# Mutating a nanobody against a RelE/ParE family toxin

The target was a bacterial RelE/ParE family toxin from a type II toxin-antitoxin system: MRIEWSVRSIKDMRRLSPSNREWVIDKIEQYSEDPASLTNQVISLVNSDYLRLRVGNYRVIFSVENGAVAILLILRVRHRRESYD

The starting binder was a nanobody (VHH): EVQLVESGGGLVQPGGSLRLSCAASGFTLSDYVMSWVRQAPGKGLEWIGVILFREYTQYNPSLKSLVTISRDNSKNTLYLQMNSLRAEDTATYYCARVGDYYEDDPLSNFDIWGQGTTVTVSS

Co-folded model of the target and the binder:
């Protein structure tokens, strides 16, 4: 799949430490190449077409857009503590 | 002092290619999201694209076949490669640093702009 980033997700990623950012990107890239390898880390979000990938303390909100090329659109990257907002 | 300085503009023939440079000083270019924007004479700003972490690039769909954004972190320099240039690509080209406050509009959250470099595509 091709990875695309929303404006909000780009901002989210800048707030991570360099090492955590690299880890999150590694998992996103792993999912884009082989979604089955991370099936246990992904859930569908209720009442939406969005999915959530767990990466340690981080949650990656994304969607998959099908077309001539499948697109993995990264929407948000949140720390689990920030989900209390 | 934080500064961006574009260079490499000039006159080019239709169908030609040109590489623009944007030298950054006062900050480490690889720590930031960087963008290219252009403004044709008498027109508004048009977003070209961004370069992200791990050198991910995203482009204006209307331009993505014509442009490539890259950077050389050892030189603290951003590049815009333009190919198959047309008269409508005549513009002032700016590099810009994306600030900490995003809107969904890709043109709105730049905190540092360069002075621009002018590209003229003419036979």
């Amino acid at each position: 799949m091709r990875i695309e980033w929303s404006v909000r997700s780009i901002k989210d990623m800048r707030r991570l430490s360099p090492s955590n950012r690299e880890w999150v990107i590694d998992k996103i890239e792993q999912y884009s190449e082989d979604p089955a390898s991370l099936t246990n880390q992904v859930i569908s979000l209720v009442n939406s077409d969005y999915l959530r990938l767990r990466v340690g303390n981080y949650r990656v909100i994304f969607s998959v857009e099908n077309g001539a090329v499948a697109i993995l659109l990264i929407l948000r990257v949140r720390h689990r503590r920030e989900s209390y907002d | 002092e934080v500064q961006l300085v574009e260079s490499g503009g000039g006159l080019v023939q239709p169908g030609g290619s040109l590489r623009l440079s944007c030298a950054a000083s006062g900050f480490t270019l690889s720590d930031y999201v960087m963008s290219w924007v252009r403004q044709a004479p008498g027109k508004g700003l048009e977003w070209i694209g961004v370069i992200l972490f791990r050198e991910y690039t995203q482009y204006n769909p209307s331009l993505k076949s014509l442009v490539t954004i890259s950077r050389d972190n050892s030189k603290n320099t951003l590049y815009l490669q333009m190919n198959s240039l047309r008269a409508e690509d005549t513009a002032t080209y700016y590099c810009a640093r994306v600030g900490d406050y995003y809107e969904d509009d890709p043109l709105s959250n730049f905190d540092i702009w360069g002075q621009g470099t002018t590209v003229t595509v003419s036979s």

The site on the toxin combined strand residues Ile3, Glu4 and Trp5 with helical residues Val7, Ile10, Lys11, Met13, Arg14, Arg21, Glu22, Ile25, Asp26 and Glu29. Every mutation was in the nanobody, and numbering runs sequentially along each chain rather than by an antibody scheme. All structures and binding outcomes were computed, and none was measured.

## Trial 1: Leu52→Lys

Leu52 in CDR2 rested against the toxin's Trp5 and Ile10. Lysine was predicted to weaken binding sharply. No reliable pose emerged, possibly because burying a charge against these nonpolar side chains was costly.

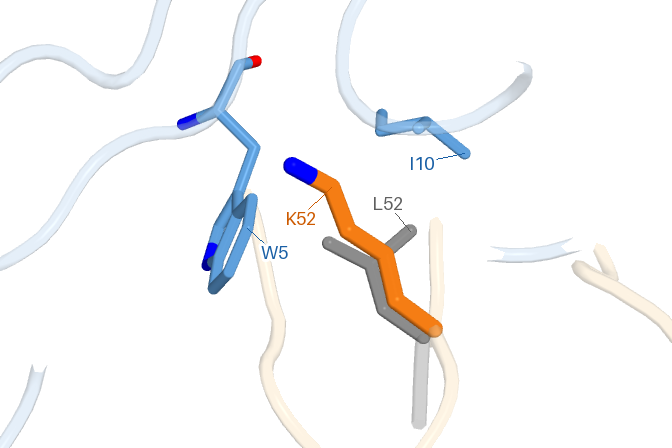
Leu52→Lys is overlaid on the earlier pose, with the old side chain gray, the new one orange, and toxin Trp5 and Ile10 blue. The close-ups each come from a single predicted structure, whose polar contacts are dashed; some don't hold up in repeat predictions, and the text doesn't count them.

## Trial 2: Tyr102→Val

Tyr102 in CDR3 lay against toxin Val7, Ile10 and Lys11. Valine left predicted binding about the same and was not kept. It only grazed toxin Lys11, suggesting that the ring's broader contacts contributed little.

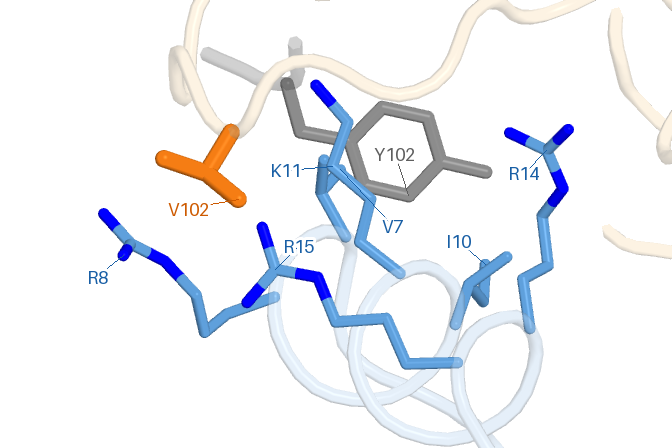
Tyr102→Val is shown near toxin Val7, Ile10, Lys11 and Arg14.

## Trial 3: Asp104→Ser

Asp104 in CDR3 brushed toxin Val7 and Arg8. Predicted binding was essentially unchanged with serine, so aspartate stayed. Serine made no consistent contact, and there had probably been little to lose.

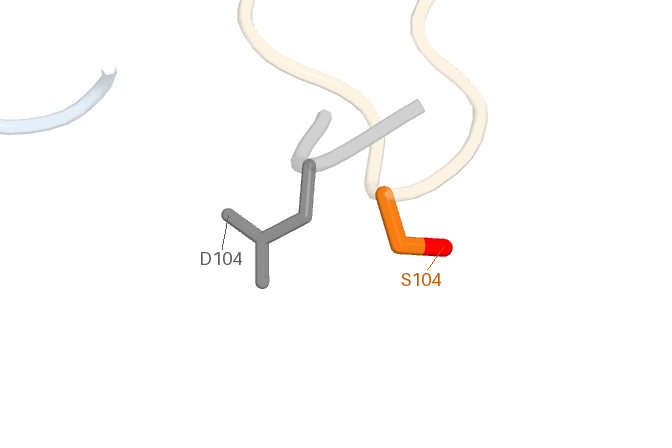
Asp104→Ser is overlaid on the new pose, with no toxin residue close enough to draw.

## Trial 4: Arg54→Val

Arg54 in CDR2 formed salt bridges with toxin Glu22, Asp26 and Glu29, hydrogen-bonded to the Glu22 backbone and leaned on toxin Ile25. Valine was predicted to weaken binding greatly. The complex was too uncertain to interpret, but a short, neutral side chain would have left this acidic cluster without its positive partner.

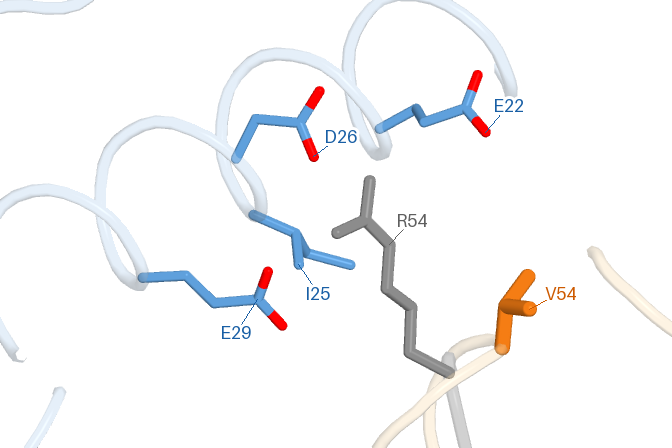
Arg54→Val is shown with toxin Glu22, Ile25, Asp26 and Glu29.

## Trial 5: Glu103→Gln

Glu103 in CDR3 made only glancing contact with toxin Val7. Glutamine had little effect on predicted binding and was set aside. The same faint contact remained, suggesting that the charge mattered little in this design.

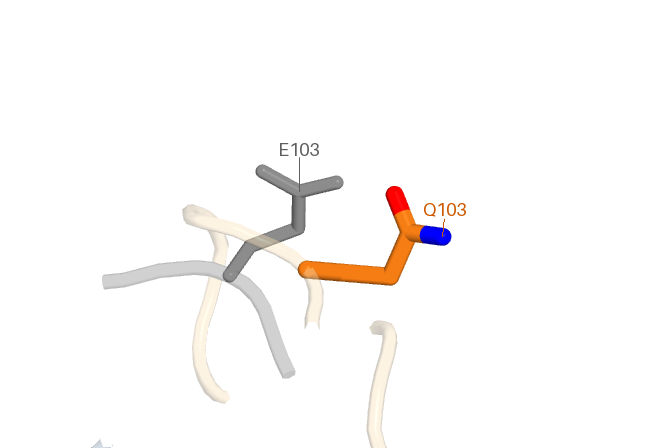
Glu103→Gln is shown with no toxin residue within drawing range.

## Trial 6: Phe53→Leu/Tyr56→Asn

In CDR2, Phe53 nestled against toxin Trp5, Met13 and Ile25, while Tyr56 met toxin Ile3, Trp5 and Glu29 and hydrogen-bonded to the last. Together, the mutations were predicted to weaken binding severely. The variant had no dependable pose. Losing two rings around toxin Trp5 was a plausible cause, though their shares could not be separated.

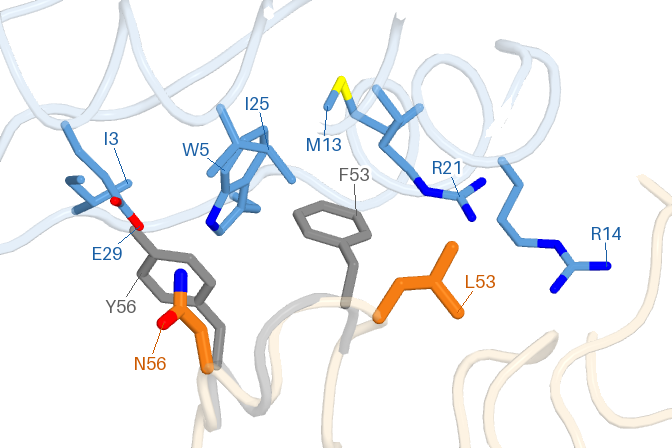
Phe53→Leu/Tyr56→Asn is overlaid on the earlier pose near toxin Ile3, Trp5, Met13, Ile25 and Glu29.

## Trial 7: Asp100→Tyr

Asp100 in CDR3 formed a salt bridge with toxin Arg14. Tyrosine was predicted to weaken binding, so the starting design remained the current lead. The new contacts were uncertain, but lost charge pairing or added bulk may have been responsible.

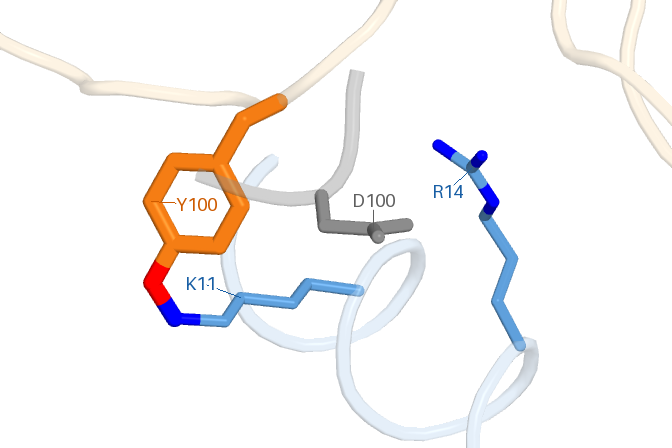
Asp100→Tyr is shown with toxin Lys11 and Arg14.

## Trial 8: Val33→Leu

Val33 in CDR1 only just reached toxin Ile10 and Arg14. Leucine was predicted to strengthen binding, and this variant became the current lead. Leu33 packed against toxin Arg14, and nanobody Glu103 gained a salt bridge with toxin Lys11. The longer side chain probably closed a gap that valine had left.

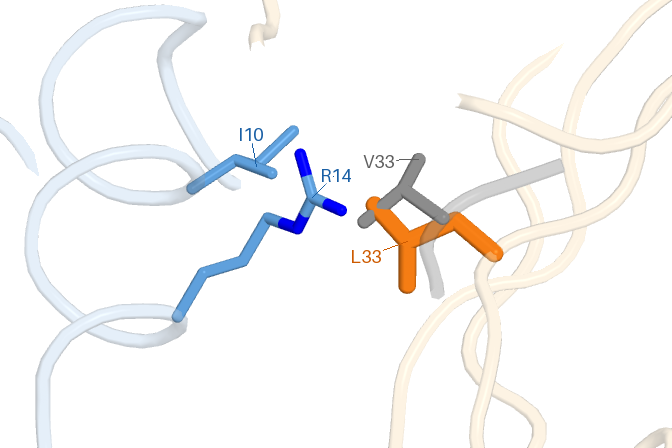
Val33→Leu is shown with toxin Ile10 and Arg14.

## Trial 9: Leu52→Tyr/Tyr102→Asp

In the current lead, Leu52 contacted toxin Trp5 and Ile10, and Tyr102 contacted toxin Val7 and Ile10. The pair was predicted to weaken binding and was dropped.

Tyr52 kept leucine's partners, but Asp102 had no stable contact, and the Glu103 bridge to toxin Lys11 disappeared. Meanwhile, nanobody Leu33 reached toxin Ile10, and nanobody Tyr101 met toxin Val7 and hydrogen-bonded through its backbone to toxin Lys11. The losses may have outweighed these gains, but neither mutation could be blamed alone.

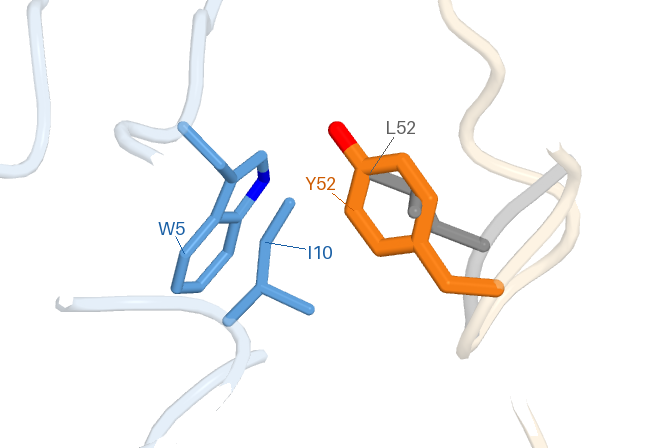
Leu52→Tyr is shown with toxin Trp5 and Ile10.

## Trial 10: Phe53→Arg/Tyr102→Phe

Phe53 occupied the toxin's Trp5, Met13 and Ile25 patch, while Tyr102 covered its Val7 and Ile10. A large weakening of binding was predicted, and the nanobody could not be placed with confidence. Since position 102 had tolerated valine earlier, putting arginine into a nonpolar patch was the likelier cause, although it was not tested alone.

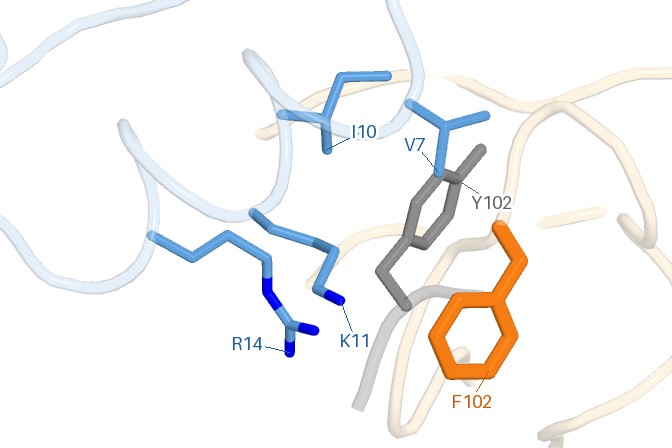
Tyr102→Phe is overlaid on the earlier pose near toxin Val7, Ile10, Lys11 and Arg14.

## Trial 11: Arg54→Leu

Arg54 still engaged the toxin's acidic cluster and Ile25. Leucine was predicted to weaken binding markedly and gave no trustworthy pose. A larger hydrophobic side chain than valine apparently could not replace the salt bridges either.

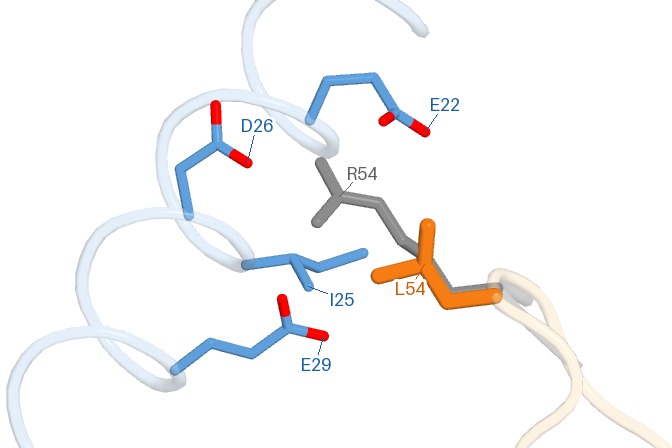
Arg54→Leu is overlaid on the earlier pose near toxin Glu22, Ile25, Asp26 and Glu29.

## Trial 12: Phe53→Tyr

This mutation added a hydroxyl to the ring that touched toxin Trp5, Met13 and Ile25. It was predicted to weaken binding and was not adopted.

Tyr53 kept toxin Met13 but traded Trp5 and Ile25 for Arg14 and Arg21. Toxin Arg14 also gained a hydrogen bond with the nanobody's Tyr101 backbone and contact with its Tyr102. The hydroxyl may have drawn the ring out of the nonpolar patch toward more polar surroundings.

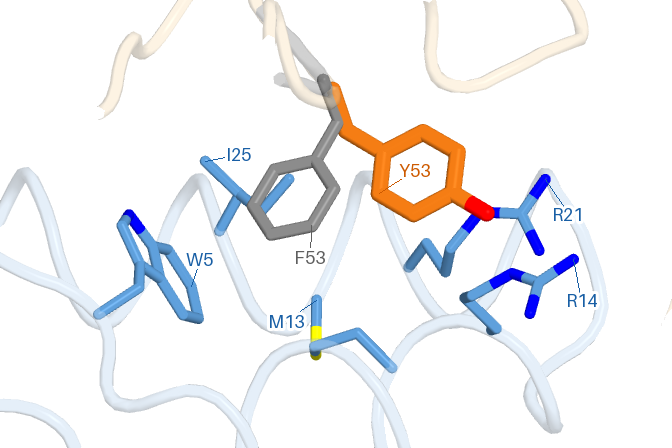
Phe53→Tyr is shown with toxin Trp5, Met13, Arg14, Arg21 and Ile25.

## Trial 13: Gln58→Asn/Asp104→Glu

Gln58 in CDR2 hydrogen-bonded to the backbone of toxin Trp5, and Asp104 skimmed toxin Val7. The pair was predicted to strengthen binding and joined Leu33 in the current lead.

Asn58 preserved the hydrogen bond, Glu104 settled against toxin Val7, and framework Lys64 gained a salt bridge with toxin Glu4. Shortening one side chain and lengthening the other may have refined the fit while keeping the chemistry, though the credit could not be divided.

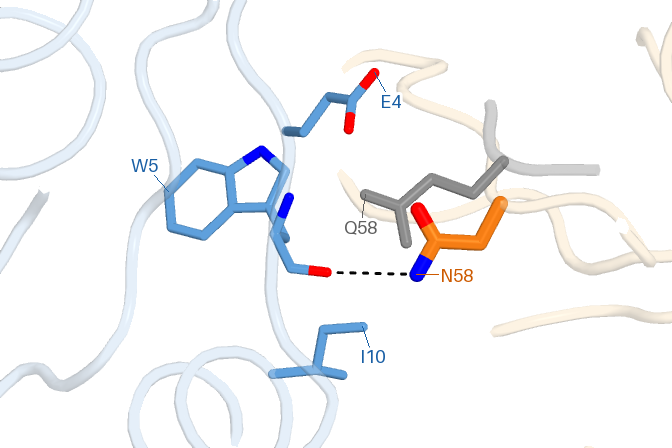
Gln58→Asn is shown with toxin Glu4, Trp5 and Ile10.

## Trial 14: Arg54→Asn

In the current lead, Arg54 retained its bridges to toxin Glu22, Asp26 and Glu29. With asparagine, binding was predicted to weaken steeply, and the pose was unresolved. Polarity alone seemed insufficient without arginine's charge and reach.

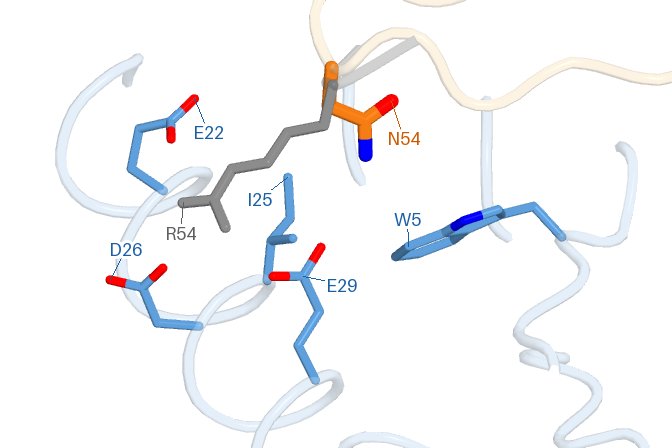
Arg54→Asn is overlaid on the earlier pose near toxin Trp5, Glu22, Ile25, Asp26 and Glu29.

## Trial 15: Tyr56→Arg/Tyr101→Asn

Tyr56 lay on toxin Ile3 and Trp5 and hydrogen-bonded to toxin Glu29, whereas Tyr101 in CDR3 hardly met toxin Arg14. The mutations were predicted to weaken binding greatly, leaving no reliable contacts to inspect. Tyr56 had more to lose and was the likelier source, but a role for Tyr101 could not be excluded.

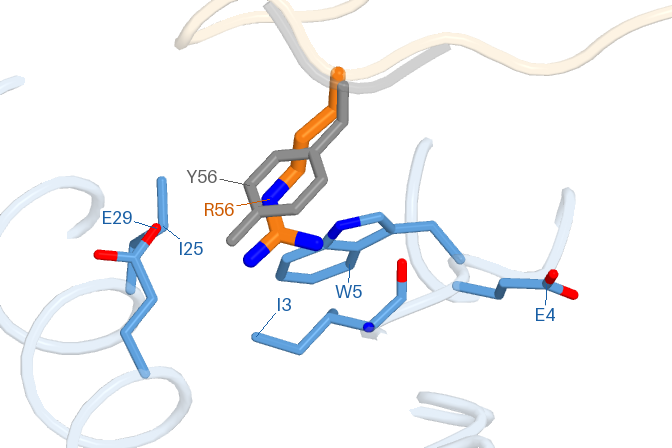
Tyr56→Arg is overlaid on the earlier pose near toxin Ile3, Trp5 and Glu29.

## Trial 16: Arg54→Val/Gly99→Glu

Arg54 held the toxin's acidic cluster, and the backbone of Gly99 in CDR3 hydrogen-bonded to toxin Arg14. This pair was predicted to weaken binding severely, and no convincing pose was found. Arg54→Val had done similar damage alone, so the effect of Glu99 remained unknown.

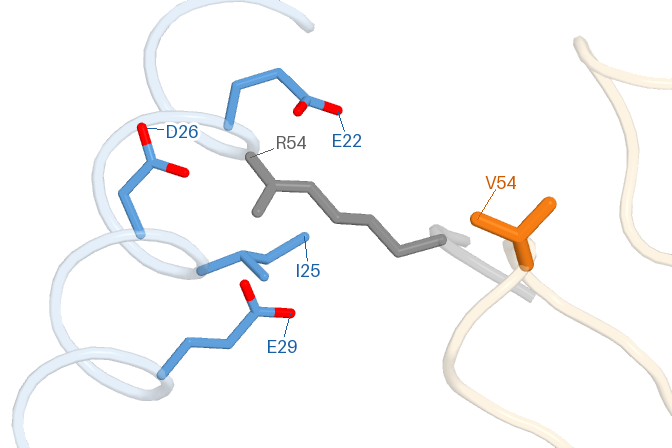
Arg54→Val is overlaid on the earlier pose near toxin Glu22, Ile25, Asp26 and Glu29.

## The final design: Val33→Leu/Gln58→Asn/Asp104→Glu

The best design carried the mutations from trials 8 and 13: EVQLVESGGGLVQPGGSLRLSCAASGFTLSDYLMSWVRQAPGKGLEWIGVILFREYTNYNPSLKSLVTISRDNSKNTLYLQMNSLRAEDTATYYCARVGDYYEEDPLSNFDIWGQGTTVTVSS

Together they were predicted to strengthen binding greatly over the start, although confidence in the modelled interface was only moderate.

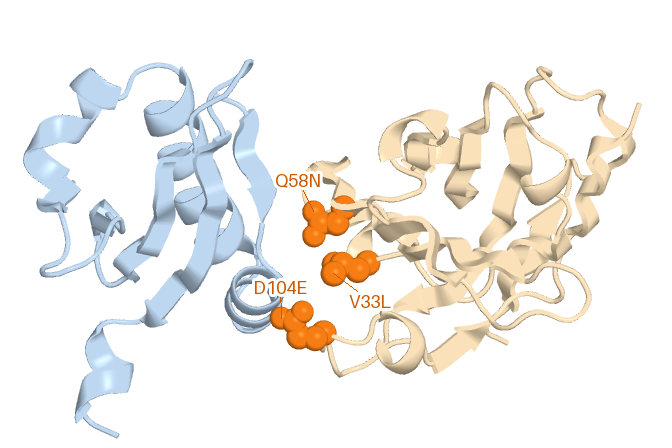
The final complex is shown with the toxin pale blue, the nanobody pale orange, and Val33→Leu/Gln58→Asn/Asp104→Glu as orange spheres.

## What this target wants from a binder

The predictions favored an interface anchored by CDR2. The clearest preference was for long, positive Arg54 facing toxin Glu22, Asp26 and Glu29. Around toxin Trp5, they favored nonpolar Leu52 and Phe53 and, on evidence from paired mutations only, aromatic Tyr56.

Predicted gains came from modest changes in length: Leu33 against toxin Arg14, and the combination of Asn58 at the toxin's strand with Glu104 beside its Val7. In CDR3, aspartate was preferred to tyrosine at position 100, while positions 102 to 104 each tolerated a substitution in the starting design.

The predictions argued against shorter, neutral residues at position 54, a positive charge at 52, even an added hydroxyl at 53, and probably any loss of the rings at 53 and 56.